The starting design was an 86-residue minibinder set against a DUF2241 domain-containing protein from Actinomycetes. All structures and outcomes described here were computed, and none was tested by experiment.

Target sequence: MTSSLSLDHILANMELKPQGIYVFVALDEIPEGVEPFATVREYEGQTIVISEDRAIEAGLPTEKRFTRISLDVPSSLETIGITATIAQILASRSITCNSLAGFHRDHLFVQVDKADEALEILHDLKEQAKGWLPQ

Starting design: SEQKKIIEEMKRLFQEMKSEDPEVRAKASRELLEFIQEALRKYEKEGVFSKKLRGVMLKAEFYLIQGGANIDEGIDKFIDELDKLQ

Structure prediction before any mutation:
């Protein structure tokens, strides 16, 4: 039995979906009518993650733009740290990858100008793993 | 060619990872990961290796970072994949 087959199944079946452009904004408080994608309470105030379109409508800064990529990974008791490994691979190429762990899936936030490169890397990894699966 | 040199170096380091000496295995694993990451960074600038080799390198990188049984049990299959590219 080889554990590489279990990891190959996880990589081959991961789903990566770009979901548009998002910004991270630091605020004292969230404006009325603004519904962020995610919120983190910090000592300095609120950090919000919000789509670029909604940030523009609310007059919020949009300088630090990221492509959100949703990442669905099949669970496995034998494999740990898939998202962390992805982030490490992207970091080795100077691609910033912020991640948020949702209950149902993870979300990667990659610089807009590097998002196509990140997706190509991850897609090639997925395709290589598919090639290793039993026919 | 650069592709041939990359393949030969990866195979050499994968073979060293099969050593009976744990220190040789650990050093080879670190050197292989560093080699792969440096070569992959060059892909963006040069386009010097095939899509198939890129795929093998990316998967090897992933497995080396994960470590443990995943990479140890996969060494021969990685070598076989590299042989197919020559």
């Amino acid at each position: 039995m080889t554990s590489s087959l279990s990891l190959d199944h996880i990589l081959a079946n991961m789903e990566l979906k770009p979901q548009g452009i998002y910004v991270f904004v630091a605020l004292d408080e969230i404006p009325e009518g603004v519904e962020p994608f995610a919120t983190v309470r910090e000592y300095e105030g609120q950090t919000i993650v919000i789509s670029e379109d909604r940030a523009i409508e609310a007059g919020l800064p949009t300088e630090k733009r990221f492509t959100r990529i949703s990442l669905d990974v099949p669970s496995s008791l034998e494999t740990i740290g898939i998202t962390a490994t992805i982030a490490q691979i992207l970091a080795s190429r100077s691609i910033t990858c912020n991640s948020l762990a949702g209950f149902h899936r993870d979300h990667l936030f990659v610089q807009v100008d590097k998002a196509d490169e990140a997706l190509e890397i991850l897609h090639d990894l997925k395709e290589q793993a598919k090639g290793w699966l039993p026919q | 060619s650069e592709q041939k040199k990359i393949i030969e170096e990866m195979k050499r380091l994968f073979q060293e990872m099969k050593s009976e000496d744990p220190e040789v295995r650990a050093k080879a694993s670190r050197e292989l990961l560093e080699f792969i990451q440096e070569a992959l960074r060059k892909y963006e600038k040069e386009g010097v290796f095939s899509k198939k080799l890129r795929g093998v390198m990316l998967k090897a990188e992933f497995y080396l970072i994960q470590g443990g049984a995943n990479i140890d049990e996969g060494i021969d299959k990685f070598i076989d994949e590299l042989d197919k590219l020559q």

Binder helix 3 lay across a largely helical surface of the target. Its F62 sat among target L7, L11, I82, T85, I89 and L125, while its R54, K59 and E61 formed salt bridges with target D124, D8 and R93, respectively. On the flanks, binder helix 2 met target S92 and R93, and helix 4 rested against target W132. Each variant was made from the best design so far, called the working design, and compared with it.

## Variant 1

With E61->L and Y63->H, the predicted interface was worse than that of the working design. Binder L61 still touched target I89 but could not form the salt bridge to R93. Binder H63 hydrogen-bonded to target S4 and D8, without the tyrosine's bonds to their backbone. Either loss may have mattered.

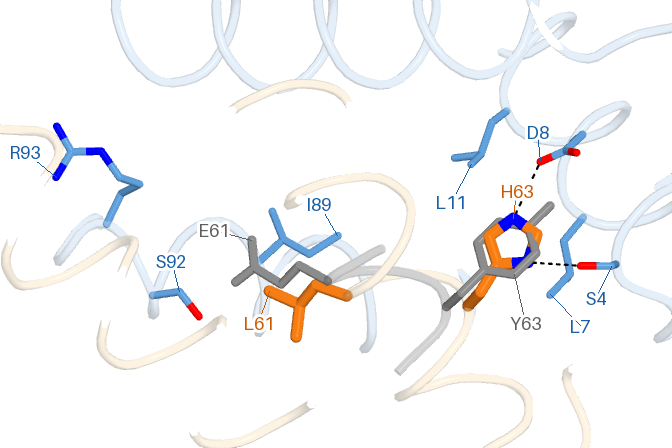
E61->L and Y63->H near target S4, D8, I89 and R93, with old side chains gray, new ones orange and target residues blue. Only one of the repeated predictions is pictured each time, with dashes for its possible hydrogen bonds; the text follows the consensus of the predictions, so the two can differ.

## Variant 2

After Q37->S and E61->M, predicted binding was reduced. The short binder S37 scarcely reached target S92, and binder M61 kept its packing against target I89 but lost the salt bridge to R93. Removal of that charge pair was again a plausible cause, though it was not isolated.

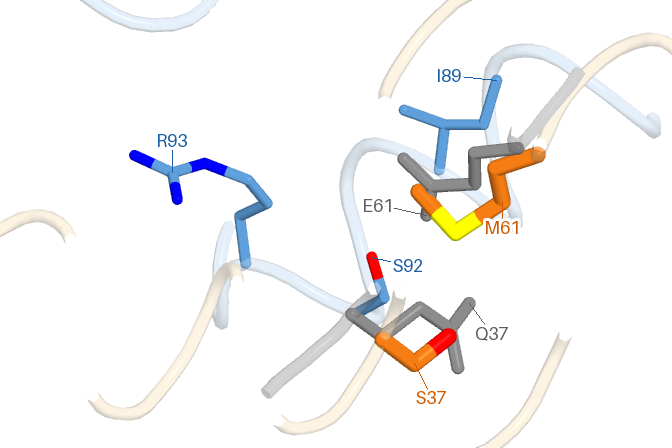
Q37->S and E61->M beside target I89, S92 and R93.

## Variant 3

As modelled, G67->L with G74->V was a gain for binding. Neither glycine had made much contact, whereas binder L67 lay against target S4 and L7, and the loop residue V74 against target S4 and W132. The added nonpolar surface probably filled vacant space, outweighing lost hydrogen bonds to the backbone of target D8 and W132. Both mutations were carried forward.

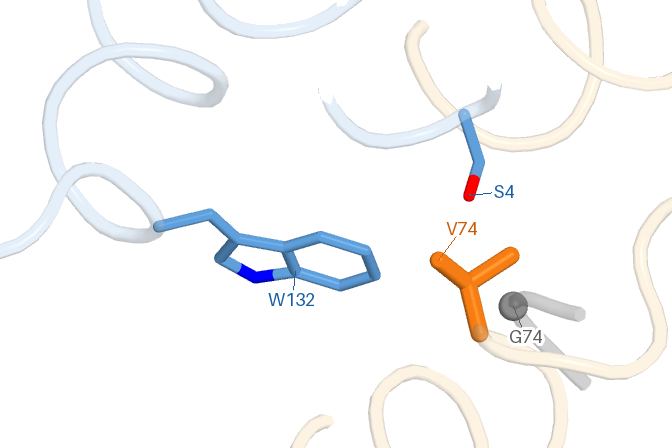
G74->V with target S4 and W132.

## Variant 4

The variant carrying R41->E and Q66->E was a weaker predicted binder than the working design. Binder position 41 lost touch with target S92. Binder E66 still contacted target L7 and T85 but gave up the hydrogen bond to the I80 backbone, presumably because a carboxylate, unlike an amide, has no hydrogen to donate.

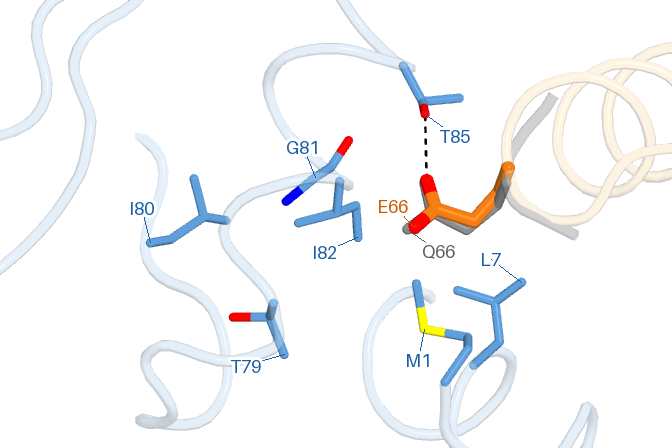
Q66->E near target L7, I80 and T85.

## Variant 5

When introduced into the binder, L58->P severely impaired predicted binding. The leucine had rested on target I121, while the proline only grazed target I89, R93 and L125. Proline also lacks the backbone NH needed within a helix, so it may have distorted helix 3. New polar contacts elsewhere did not compensate.

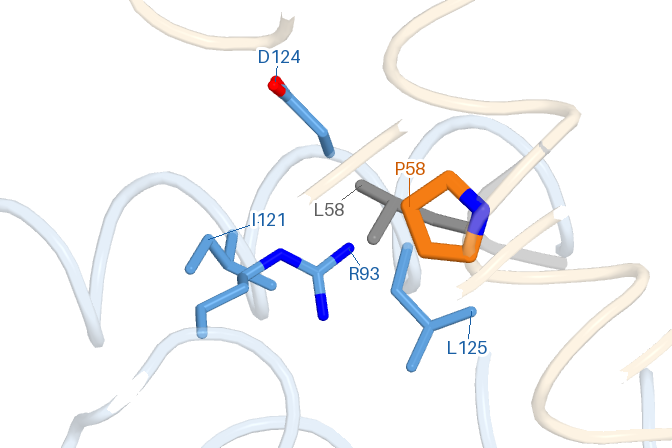
L58->P with target R93, I121, D124 and L125.

## Variant 6

For L58->F, computed binding deteriorated relative to the working design. The ring kept the leucine's contact with target I121 and also reached R93 and D124, so lost packing did not explain the result. A bulky aromatic group may have fitted poorly beside these charged residues, and binder Q66 also lost its bond to the backbone of target I80.

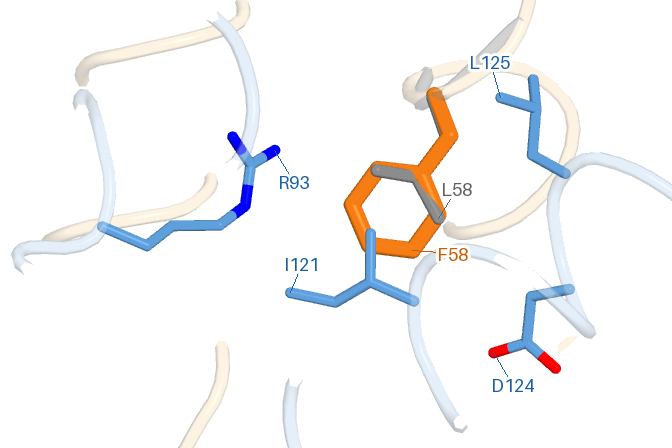
L58->F with target R93, I121, D124 and L125.

## Variant 7

With K59->L, the predicted interface was better than that of the working design. Leucine gave up the salt bridge to target D8 but retained the packing against L125, Q128, A129 and W132. This largely nonpolar site probably suited leucine better than a charge that is costly to withdraw from water. Binder K52 also gained a hydrogen bond to target Q128, and binder Y63 and K77 regained their bonds to the target backbone. The mutation was kept.

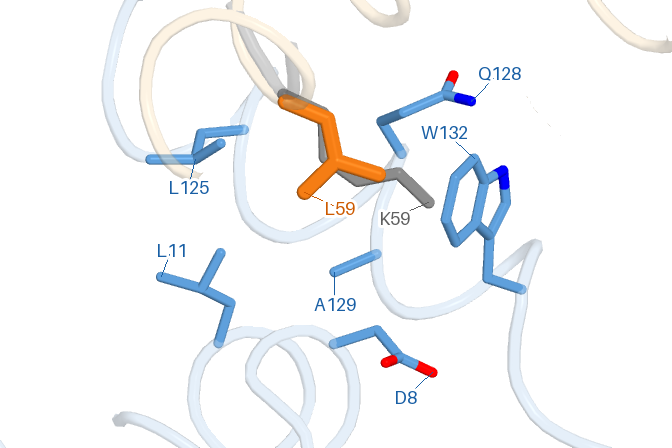
K59->L among target D8, L125, Q128, A129 and W132.

## Variant 8

After I71->E and K77->R, modelled binding was reduced. Binder I71 had made no lasting target contact, and E71 added a hydrogen bond to target S4. Binder R77 engaged target W132 as the lysine had. These contacts offered no clear reason for the decline.

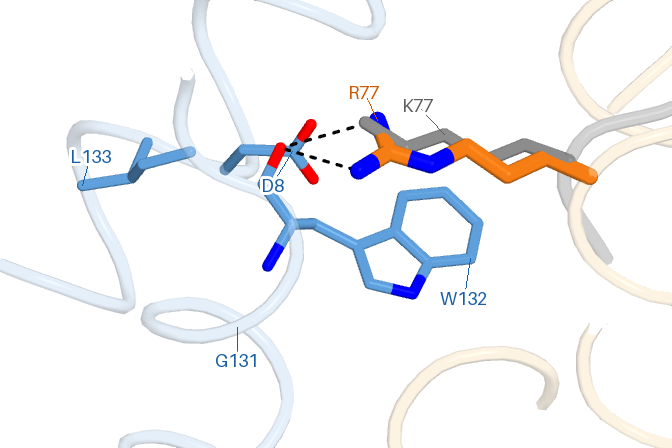
K77->R near target D8, G131, W132 and L133.

## Variant 9

By prediction, Q37->I with F62->L was a loss for binding. Binder I37 hardly met target S92, against which the glutamine had rested. Binder L62 touched the same target residues as the phenylalanine, so the visible loss lay at position 37, although the effects of the two mutations could not be separated.

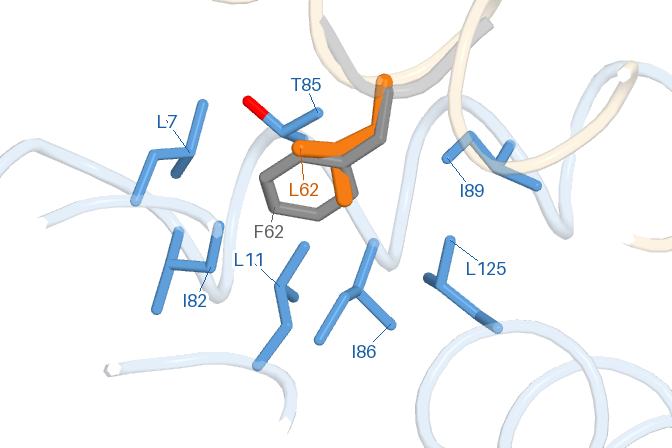
F62->L among target L7, L11, I82, T85, I89 and L125.

## Variant 10

The Q37->Y variant was expected to be a weaker binder than the working design. Tyrosine lay against target S92 as glutamine had, and binder E61 gained a hydrogen bond to that serine. The contacts left the outcome unexplained, but this single mutation suggested that the side chain at position 37 mattered.

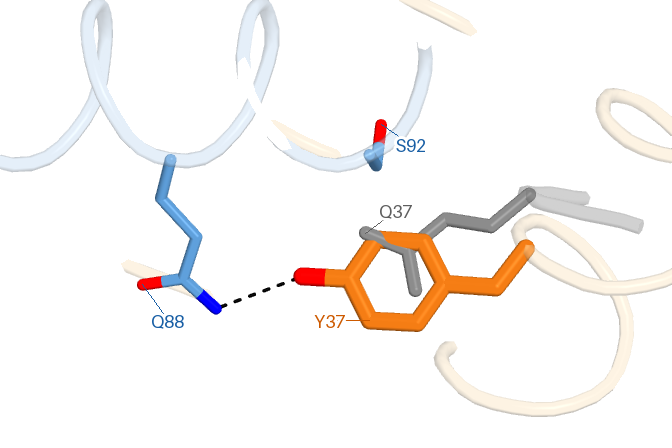
Q37->Y beside target Q88 and S92.

## Variant 11

When introduced together, Y63->K and Q66->M improved predicted binding. Where the tyrosine had hydrogen-bonded to target D8, binder K63 formed a salt bridge, while also bonding to target S4 and staying against W132. Binder M66 traded hydrogen bonds to target I80 and T85 for packing against G81 and T85, and still touched L7. Restoring a charged partner for target D8 and adding flexible nonpolar surface could each have helped. Both mutations entered the working design.

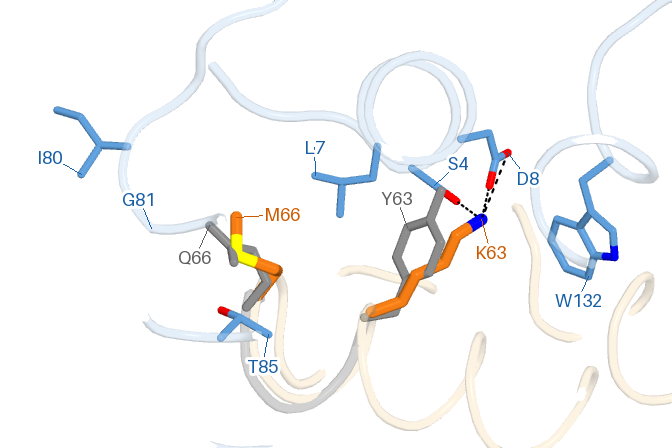
Y63->K and Q66->M with target S4, L7, D8, G81, T85 and W132.

## Variant 12

For F62->A with M66->Q, computed binding stayed about level with the working design, which was retained. Of the phenylalanine's broad hydrophobic contacts, binder A62 kept only target L125. Binder Q66 recovered the hydrogen bond to target T85, and binder E44 gained a salt bridge with target R93. These gains may have offset the lost packing, but the contacts did not fully explain such tolerance.

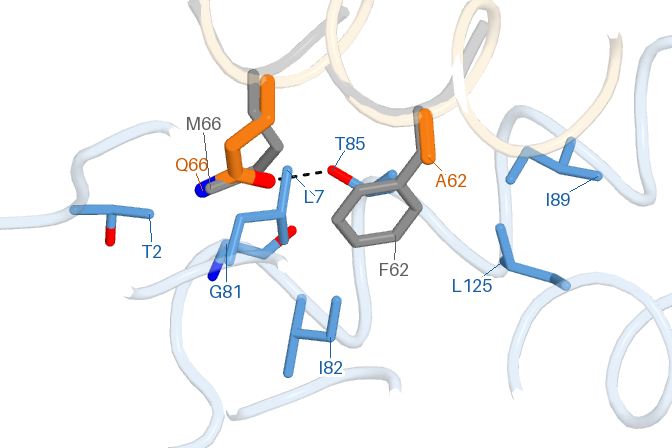
F62->A and M66->Q near target L7, G81, T85, I89 and L125.

## Variant 13

With E61->L and M66->L, the modelled interface was worse than that of the working design. Binder L61 lost the salt bridge to target R93, and binder L66 reached target L7 and G81 but no longer T85. Hydrogen bonds from binder R41 to target S92 also disappeared. Every replacement of binder E61 had thus accompanied a decline, always alongside another mutation.

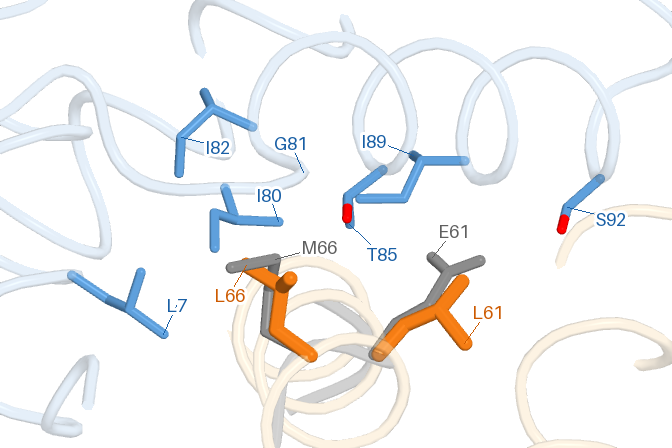
E61->L and M66->L near target L7, G81, T85 and I89.

## Variant 14

After R54->Y and F62->Q, predicted binding was greatly reduced. Binder Y54 merely rested on target D124, losing the arginine's salt bridges to target E120 and D124 and its contact with I121. Binder Q62 hydrogen-bonded to target T85 but placed a polar amide among L7, L11, I89 and L125. Lost charge pairing and burial of a polar group were both plausible costs.

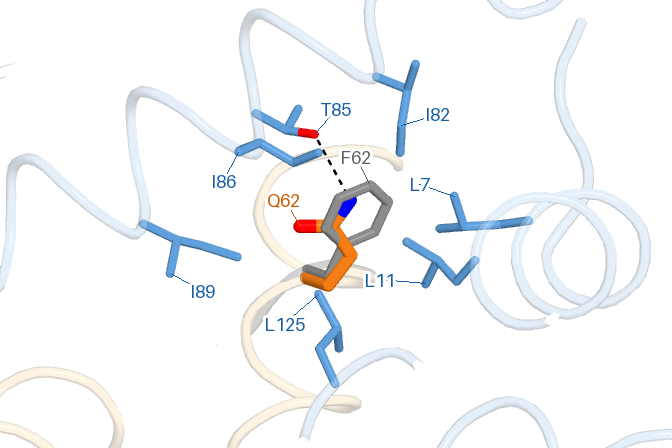
F62->Q among target L7, L11, T85, I89 and L125.

## Variant 15

As computed, K77->R with E81->D made little difference to binding, and neither was kept. Binder R77 stayed against target W132, its hydrogen bond moving from the backbone of that residue to that of G131. Binder D81 kept the bond to target Q128 and exchanged packing against W132 for a hydrogen bond. This flank appeared to accommodate changes that preserved charge.

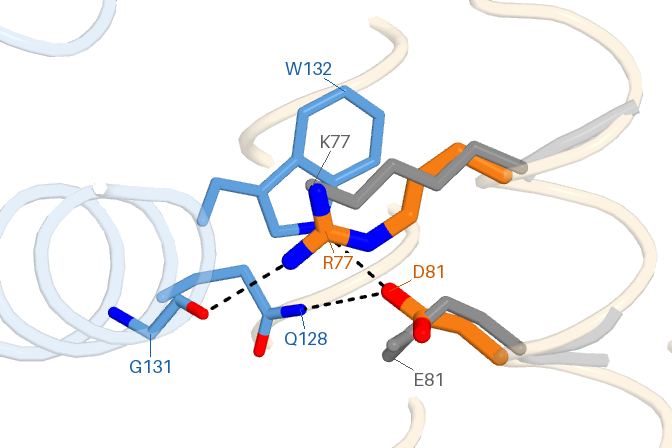
K77->R and E81->D beside target Q128, G131 and W132.

## Variant 16

The L59->F variant was a weaker predicted binder than the working design. The ring remained against target Q128, A129 and W132 but touched L11 in place of L125. Elsewhere, binder R41 lost its hydrogen bonds to target S92, and binder R54 its salt bridge to target E120. The larger side chain may have shifted how the binder sat.

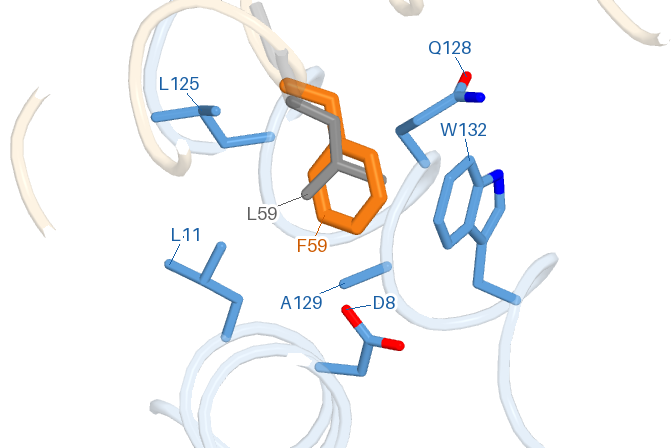
L59->F among target L11, L125, Q128, A129 and W132.

## Variant 17

When introduced together, K63->N and I65->S impaired modelled binding. Binder N63 lost the salt bridge to target D8 and the contacts with S4 and W132, only brushing L7. Binder S65 scarcely reached target T85 and Q88, which the isoleucine had covered. Both replacements were probably too short for their sites.

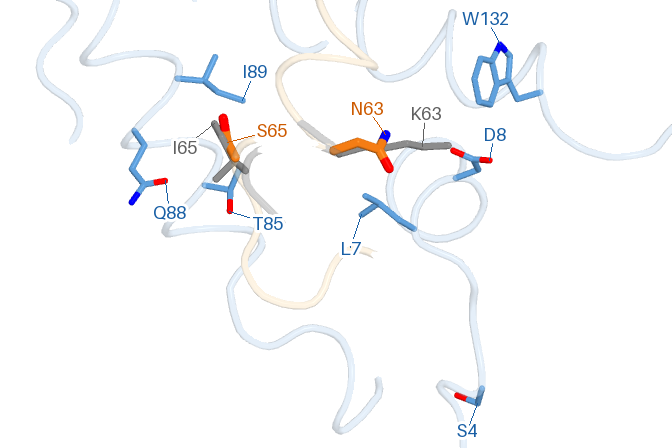
K63->N and I65->S with target S4, D8, T85, Q88 and W132.

## Variant 18

For M66->P with F78->Y, predicted binding deteriorated sharply relative to the working design. Binder P66 kept none of the methionine's contacts with target L7, G81 and T85, whereas binder Y78 lay against target W132 as the phenylalanine had. The proline, again within helix 3, was the likelier cause, though it was not tested alone.

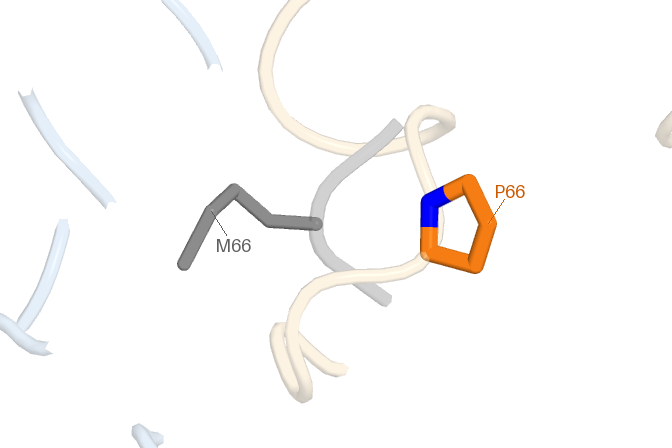
M66->P, with the old binder laid onto the new pose and no target residue near enough to be drawn.

## The final design and what the target favored

The best design overall was variant 11, which carried K59->L, Y63->K, Q66->M, G67->L and G74->V. It was predicted to bind far better than the starting design, and its interface was modelled with confidence.

Final design: SEQKKIIEEMKRLFQEMKSEDPEVRAKASRELLEFIQEALRKYEKEGVFSKKLRGVMLLAEFKLIMLGANIDEVIDKFIDELDKLQ

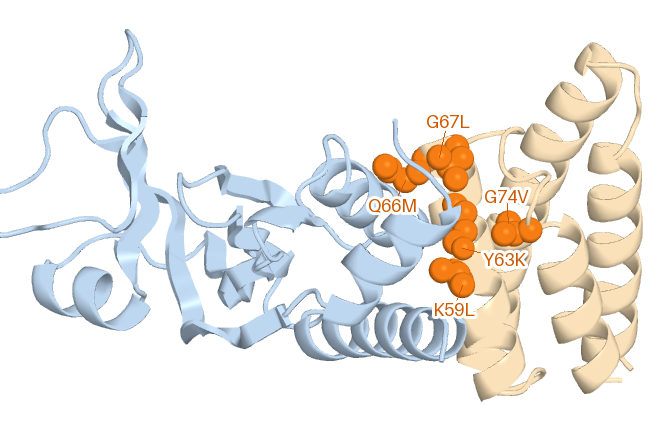
The final complex, with the target pale blue, the binder pale orange and the side chains that differ from the start as orange spheres.

The predictions favored an intact binder helix 3 presenting aliphatic side chains: L58 against target I121 and L125, L59 against target L125, A129 and W132, and I65 and M66 around target T85. Binder L67 and V74, tested as a pair, were preferred over glycines near target S4, L7 and W132. Binder F62 covered the central hydrophobic patch, although alanine was tolerated there alongside M66->Q.

Around this core, the predictions favored complementary charges, with binder R54 facing target E120 and D124, binder E61 facing target R93, and binder K63 facing target D8. Support for each came from paired mutations. On the flanks, binder Q37 and R41 at target S92 were never bettered, while binder positions 77 and 81 near target W132 accepted a joint swap that kept their charges.

The predictions argued most strongly against proline in helix 3 and against losing binder R54 while making position 62 polar. They also disfavored phenylalanine at binder positions 58 and 59, shortening positions 63 and 65 together, and every variant that removed the acidic side chain at position 61.